User: The target is a bacterial GIY-YIG domain-containing protein, and the binder is a nanobody.

Target sequence: MRLTDTQTATVYQLDILLTAEARITVGRLGEFLFPAGRYVYTGSARRKLDARIRRHLSRNKKLRWHIDYLLMVGAAEVVGVRLFEDGECAVNQATEGIVVAPGFGASDCRRGCGSHLKFSGHWHQF

Starting nanobody: EVQLLESGGGEVQPGGSLRLSCAASGFTLGTVRMSWYRQAPGKQREWVSVIWEYGSTGYAESVKGRFTISRDNAKNTLYLQMSSLRAEDTAVYYCTSLILIDGTNLEIRKYWGQGTLVTVKP

How does this design sit on the target?

Reply: Every structure and binding effect here is computed, not measured. Numbering is sequential along each chain, without an antibody scheme.

Target E77 lies on a strand, surrounded by nanobody side chains: R33 of CDR1 and K110 of CDR3 form salt bridges with it, framework Y37 hydrogen-bonds to it, and L98 rests against it. In CDR3, L100, L106 and I108 cover a largely hydrophobic patch across that strand and a helix. CDR2 meets the target loop from S58 to N60, while framework W47 lies against target G74 and A75.

Each step mutates the parent sequence, meaning the best design so far.

User: Is G to S at position 103 expected to enhance or reduce affinity?

Reply: It is expected to reduce it greatly, so the parent sequence stays. G103 in CDR3 has no lasting target contact, yet the variant has no reliable binding pose. The contacts don't explain this.

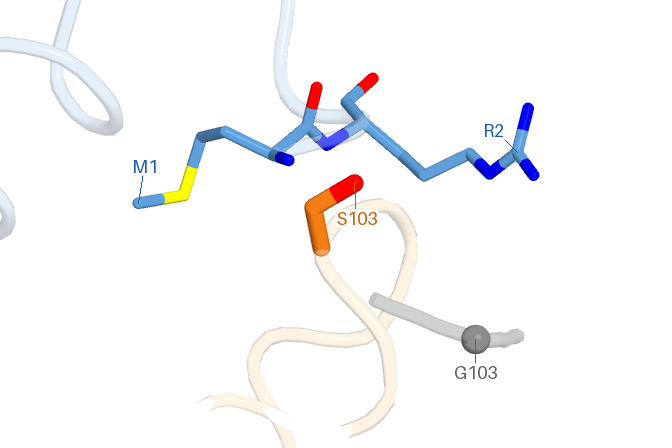
G to S at position 103, overlaid on the parent's pose, with the old residue gray, the new one orange, and target M1 and R2 blue. In every panel, a dashed line is a polar contact in that particular model; some don't hold up in repeat predictions, and the text doesn't count them.

User: Does combining S to H at position 56, G to Q at 103 and L to S at 106 weaken the interaction?

Reply: Yes, the predicted interaction is far weaker, with no trustworthy pose. In the parent sequence, S56 touches target R59 and L106 touches target I53. Histidine may crowd the first contact and serine may strip hydrophobic cover from the second, but the three effects can't be separated.

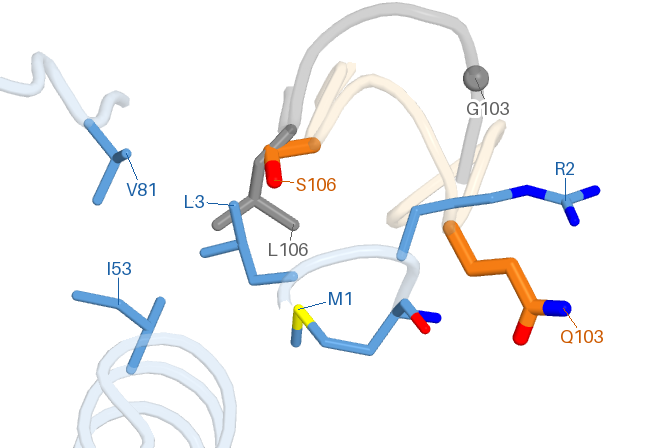
L to S at position 106 and G to Q at 103, overlaid on the parent's pose, with target M1, R2, L3, I53 and V81.

User: Do W to D at position 52, L to V at 98 and L to V at 100 together reduce affinity?

Reply: Yes, predicted affinity drops sharply, and the binder's placement becomes uncertain. W52 lies against target R59, L98 against target E77, and L100 against target R54 and L57. All three replacements are smaller, so lost packing is a plausible shared cause.

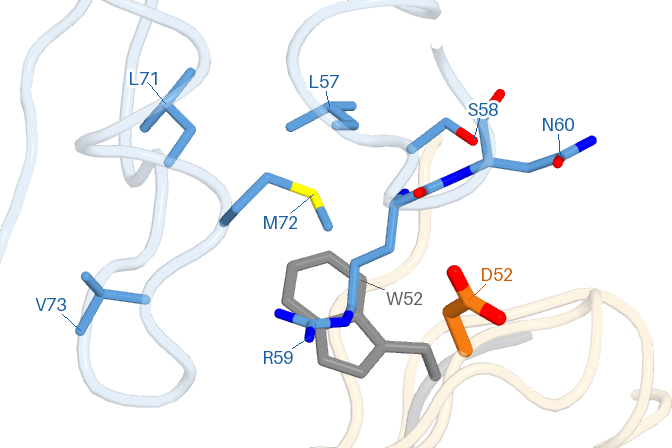
W to D at position 52, with target L57 to N60 and L71 to V73.

User: Would E to R at position 53 make the nanobody bind any differently?

Reply: Yes, it is predicted to bind much more weakly, without a settled pose. E53 in CDR2 hydrogen-bonds to target S58. Arginine's side chain cannot accept that bond, and its positive charge may be repelled by target R59.

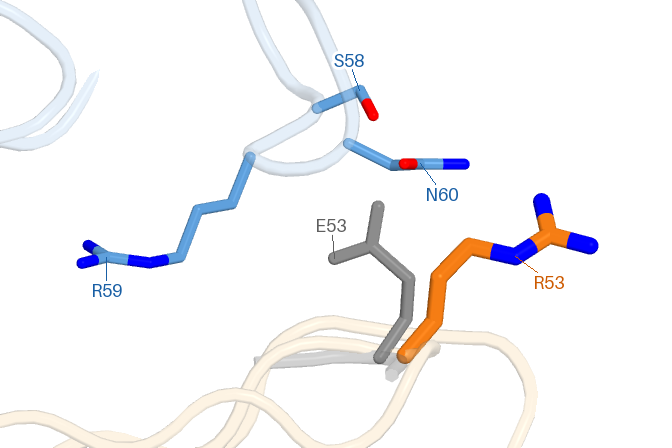
E to R at position 53, with target S58, R59 and N60.

User: How does D to G at position 102 stack up against the parent sequence?

Reply: It falls behind on predicted binding, and no clear pose emerges. D102 has no persistent target contact, so the interface offers no direct explanation. Glycine might make CDR3 too flexible.

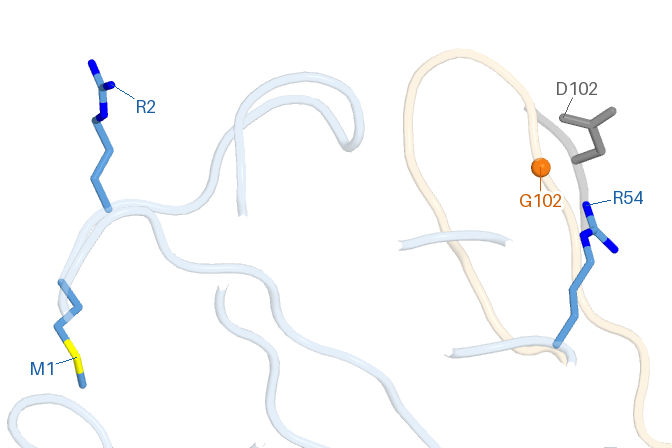
D to G at position 102, with target M1, R2 and R54.

User: Can a variant with E to D at position 53, L to W at 100 and I to S at 108 out-bind the parent sequence?

Reply: No, it is predicted to fall far short and can't be placed reliably. Aspartate may not reach target S58, and tryptophan may crowd target R54 and L57. Serine would probably give up I108's packing against target L57 and the strand from V78 to V81. Any of these could contribute.

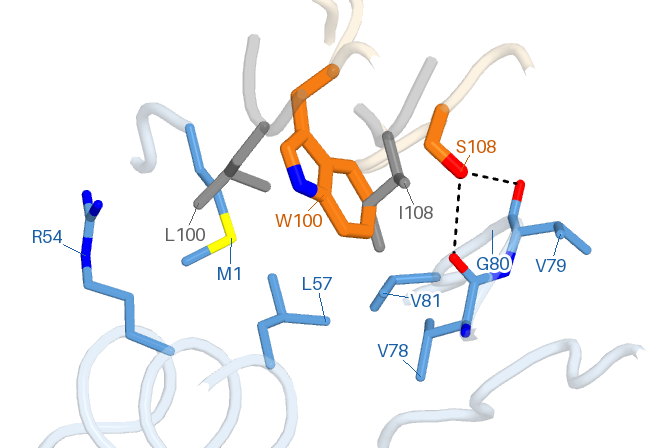
I to S at position 108 and L to W at 100, with target R54, L57 and V78 to V81.

User: Should R to K at position 33 enhance or reduce affinity?

Reply: It is expected to reduce it, leaving the pose uncertain. R33 pairs with target E77 and also hydrogen-bonds to the backbone of target G74 and A76. Lysine keeps the charge, but its single amino group probably can't span those partners as arginine's broad guanidinium does.

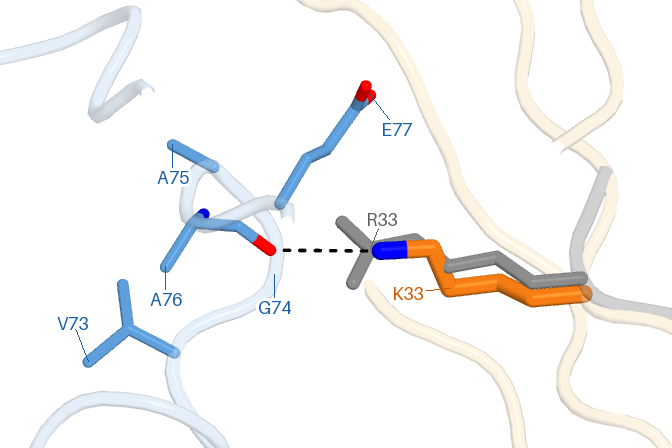
R to K at position 33, with target V73 to E77.

User: Does E to T at position 53 weaken the interaction?

Reply: Yes, modelled binding is much weaker, with no dependable pose. Threonine can hydrogen-bond, but it is uncharged and may be too short to reach target S58. The starting design remains the parent sequence.

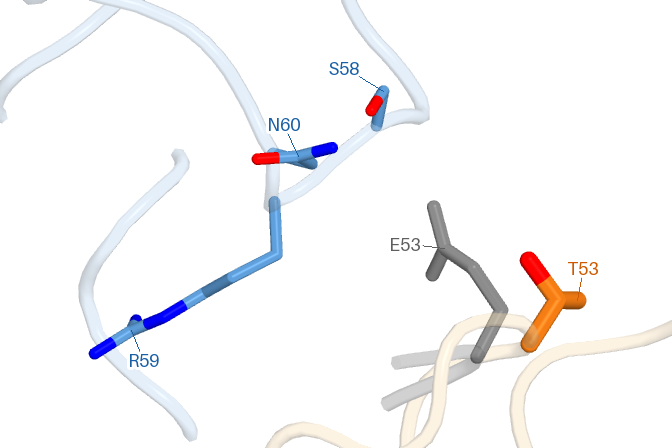
E to T at position 53, with target S58, R59 and N60.

User: Do W to Y at position 52, Y to N at 54 and L to F at 106 reduce affinity?

Reply: No, predicted affinity increases, and this becomes the parent sequence. Y52 keeps the packing against target R59 and adds a hydrogen bond to it. Where Y54 simply leans on target N60, N54 hydrogen-bonds to it and also touches target R59. The larger F106 extends beyond target I53 to target D50, R54 and V81.

Elsewhere, Y37 gains a hydrogen bond to target T19, the G103 backbone gains one to target R54, and K110 settles against target E77. E53 loses its bond to target S58, and I108 its contact with target G80. Broader packing and new polar bonds plausibly outweigh these losses, though no single mutation can take the credit.

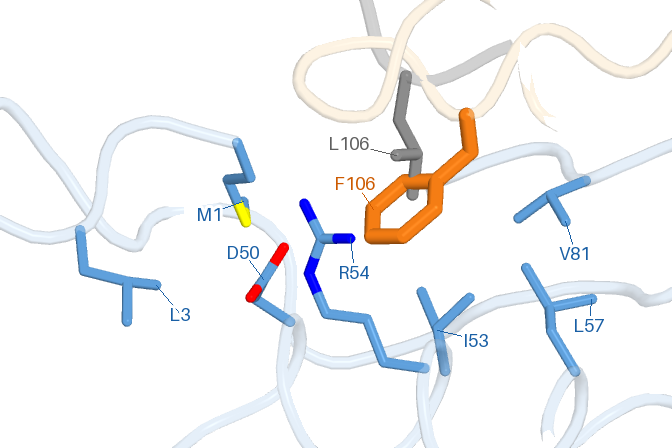
L to F at position 106, with target D50, I53, R54, L57 and V81.

User: Would N to D at position 54 leave binding any different?

Reply: Yes, it is predicted to be far weaker, with no convincing pose. Aspartate matches asparagine in size, but is charged and lacks its side-chain hydrogen-bond donor. The bond to target N60 may depend on that amide.

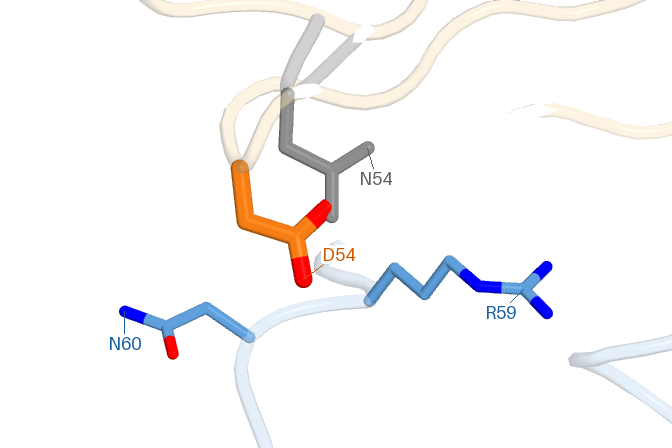
N to D at position 54, with target R59 and N60.

User: How does L to W at position 98 compare with the parent sequence?

Reply: It is far behind in computed binding, and its position on the target is unresolved. L98 rests against target E77, where a bulky indole could disturb the surrounding salt bridges.

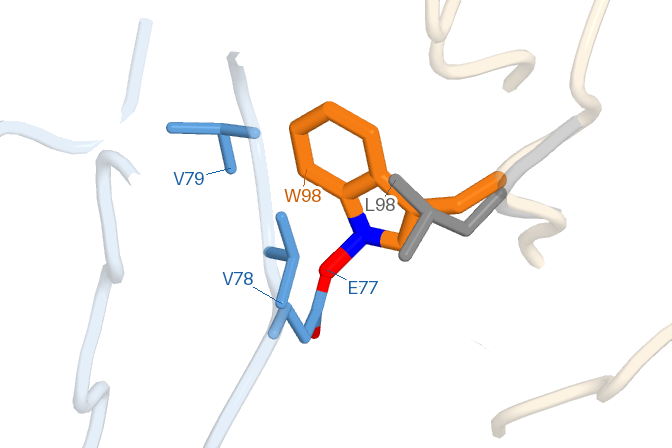
L to W at position 98, with target E77, V78 and V79.

User: Can N to W at position 54, G to S at 103 and T to D at 104 together beat the parent sequence?

Reply: No, predicted binding falls far short, without a credible pose. Tryptophan probably sacrifices N54's bond to target N60. G103 bonds to target R54 through its backbone, while T104 only grazes target R2 and R54. This step doesn't isolate the cause.

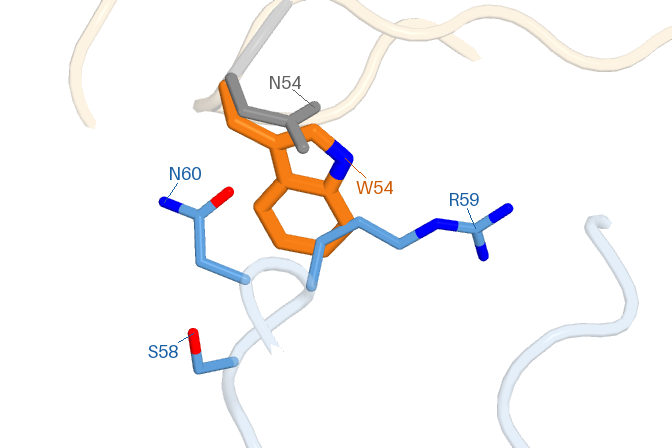
N to W at position 54, overlaid on the parent's pose, with target S58, R59 and N60.

User: Is K to H at position 110 expected to be affinity-enhancing or affinity-reducing?

Reply: It is expected to be strongly reducing, with no well-defined pose. K110 lies against target E77 and forms a salt bridge with it. Histidine is shorter and mostly neutral, so it probably can't maintain that pairing.

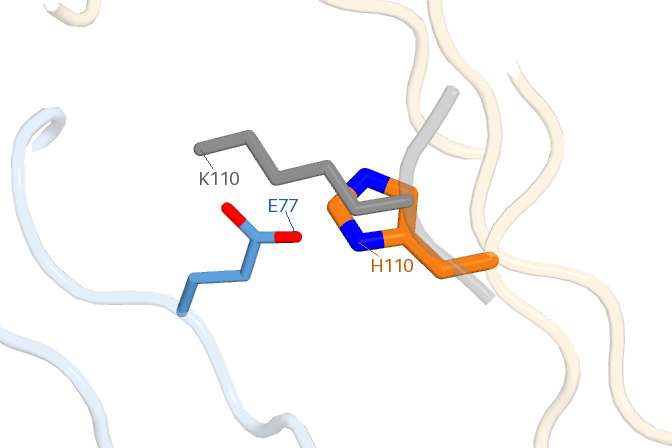
K to H at position 110, with target E77.

User: Does G to S at position 103, alone on the current parent sequence, weaken the interaction?

Reply: No, the predicted interaction tightens, and S103 is carried forward. It makes the same backbone hydrogen bond to target R54 as glycine, so that contact doesn't explain the gain. The same mutation is very unfavorable in the starting design, which lacks this bond. Perhaps serine steadies the loop shape of the newer sequence but conflicts with the earlier one.

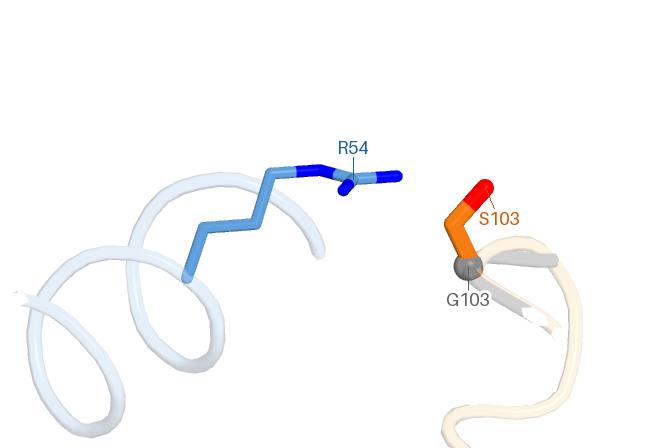
G to S at position 103, with target R54.

User: Do E to T at position 53, N to D at 54 and F to L at 106 lower affinity?

Reply: Yes, computed affinity falls steeply, and the pose is in doubt. In the parent sequence, E53 bonds to the backbone of target R59, N54 bonds to target N60, and F106 covers target T6, D50, I53, R54 and V81. The first two mutations each fare badly alone in earlier steps, so leucine's share is unknown.

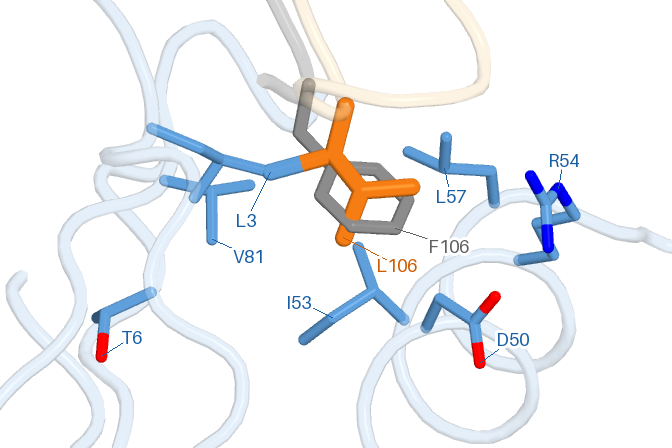
F to L at position 106, with target T6, D50, I53, R54 and V81.

User: Would N to S at position 105 change binding?

Reply: No, predicted binding is essentially the same, and the parent sequence keeps N105. Neither residue holds a contact with the target from this CDR3 position. Framework R45 gains a backbone hydrogen bond to target W123, without evident benefit.

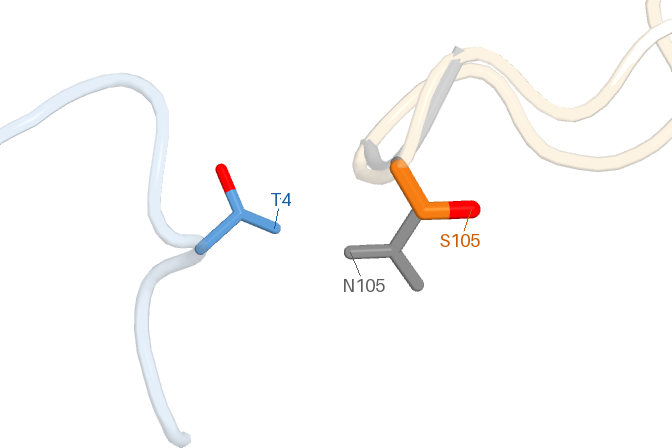
N to S at position 105, with target T4.

User: How does E to T at position 53 stack up against the present parent sequence?

Reply: It is predicted to trail far behind, again without a reliable pose. E53 now bonds to the backbone of target R59 instead of target S58. In both settings, glutamate's reach and charge seem to matter.

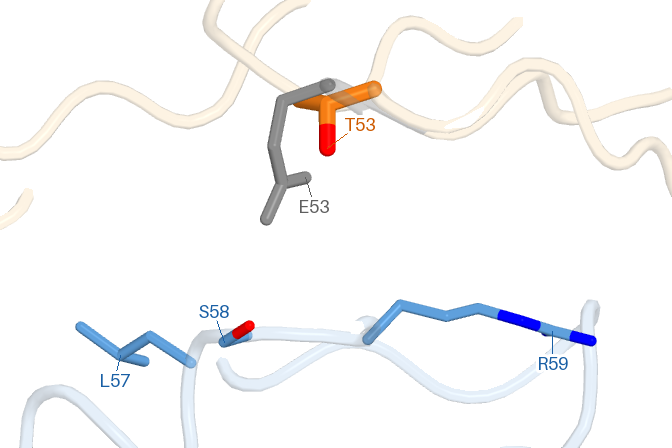
E to T at position 53, with target L57, S58 and R59.

User: Can the variant with Y to W at position 52 out-bind the parent sequence?

Reply: Yes, it is predicted to, and W52 is kept. Tryptophan gives up tyrosine's hydrogen bond to target R59 but still lies against it, and also reaches target M72, V73 and G74. E53 regains its bond to target S58 and nestles against target R59, while S103 and F106 lose their contacts with target R54.

The larger ring seems to bridge this surface better. That suggests the earlier triple mutation owes its gain to N54, F106 or both.

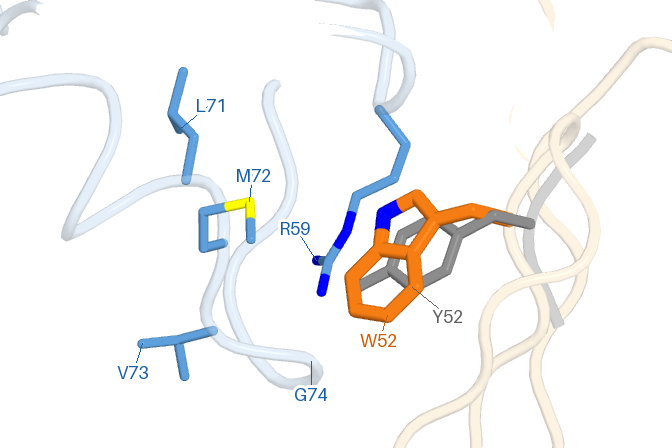
Y to W at position 52, with target R59 and L71 to G74.

User: Which design is best overall?

Reply: This last one, which is predicted to bind far better than the start. It carries Y to N at position 54, G to S at 103 and L to F at 106, with position 52 back to tryptophan.

Final nanobody: EVQLLESGGGEVQPGGSLRLSCAASGFTLGTVRMSWYRQAPGKQREWVSVIWENGSTGYAESVKGRFTISRDNAKNTLYLQMSSLRAEDTAVYYCTSLILIDSTNFEIRKYWGQGTLVTVKP

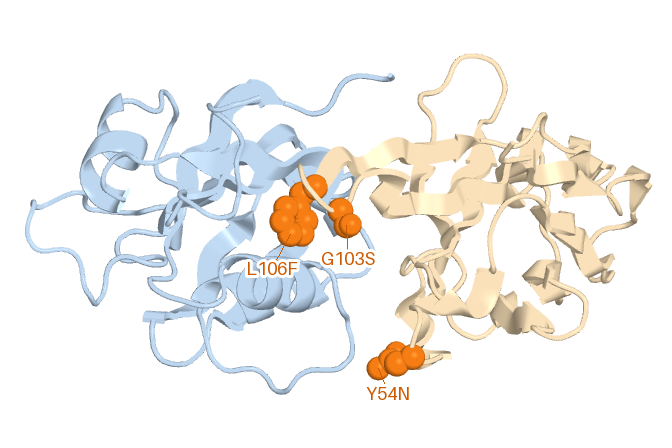
The final complex, with the target pale blue, the binder pale orange, and side chains that differ from the start as orange spheres.

User: What does this target want from a binder?

Reply: Around target E77, the predictions favor long, positive side chains: K110 for the salt bridge, and R33 for hydrogen bonds to the nearby target backbone. Y37 adds a hydrogen bond, L98 supplies moderate bulk, and W47 covers target G74 and A75.

At the target loop around R59, they favor a large aromatic at binder position 52, glutamate at 53 and a neutral amide at 54. Over target I53, L57 and the neighboring valines, they favor hydrophobic L100, F106 and I108, though that evidence comes from contacts and combined mutations.

They argue against replacing E53, putting aspartate at 54 or tryptophan at 98, shortening the basic residues at 33 and 110, or putting glycine at 102. Position 105 tolerates serine, while serine at 103 is favored only in the later background, so a mutation needs judging in the sequence that will carry it.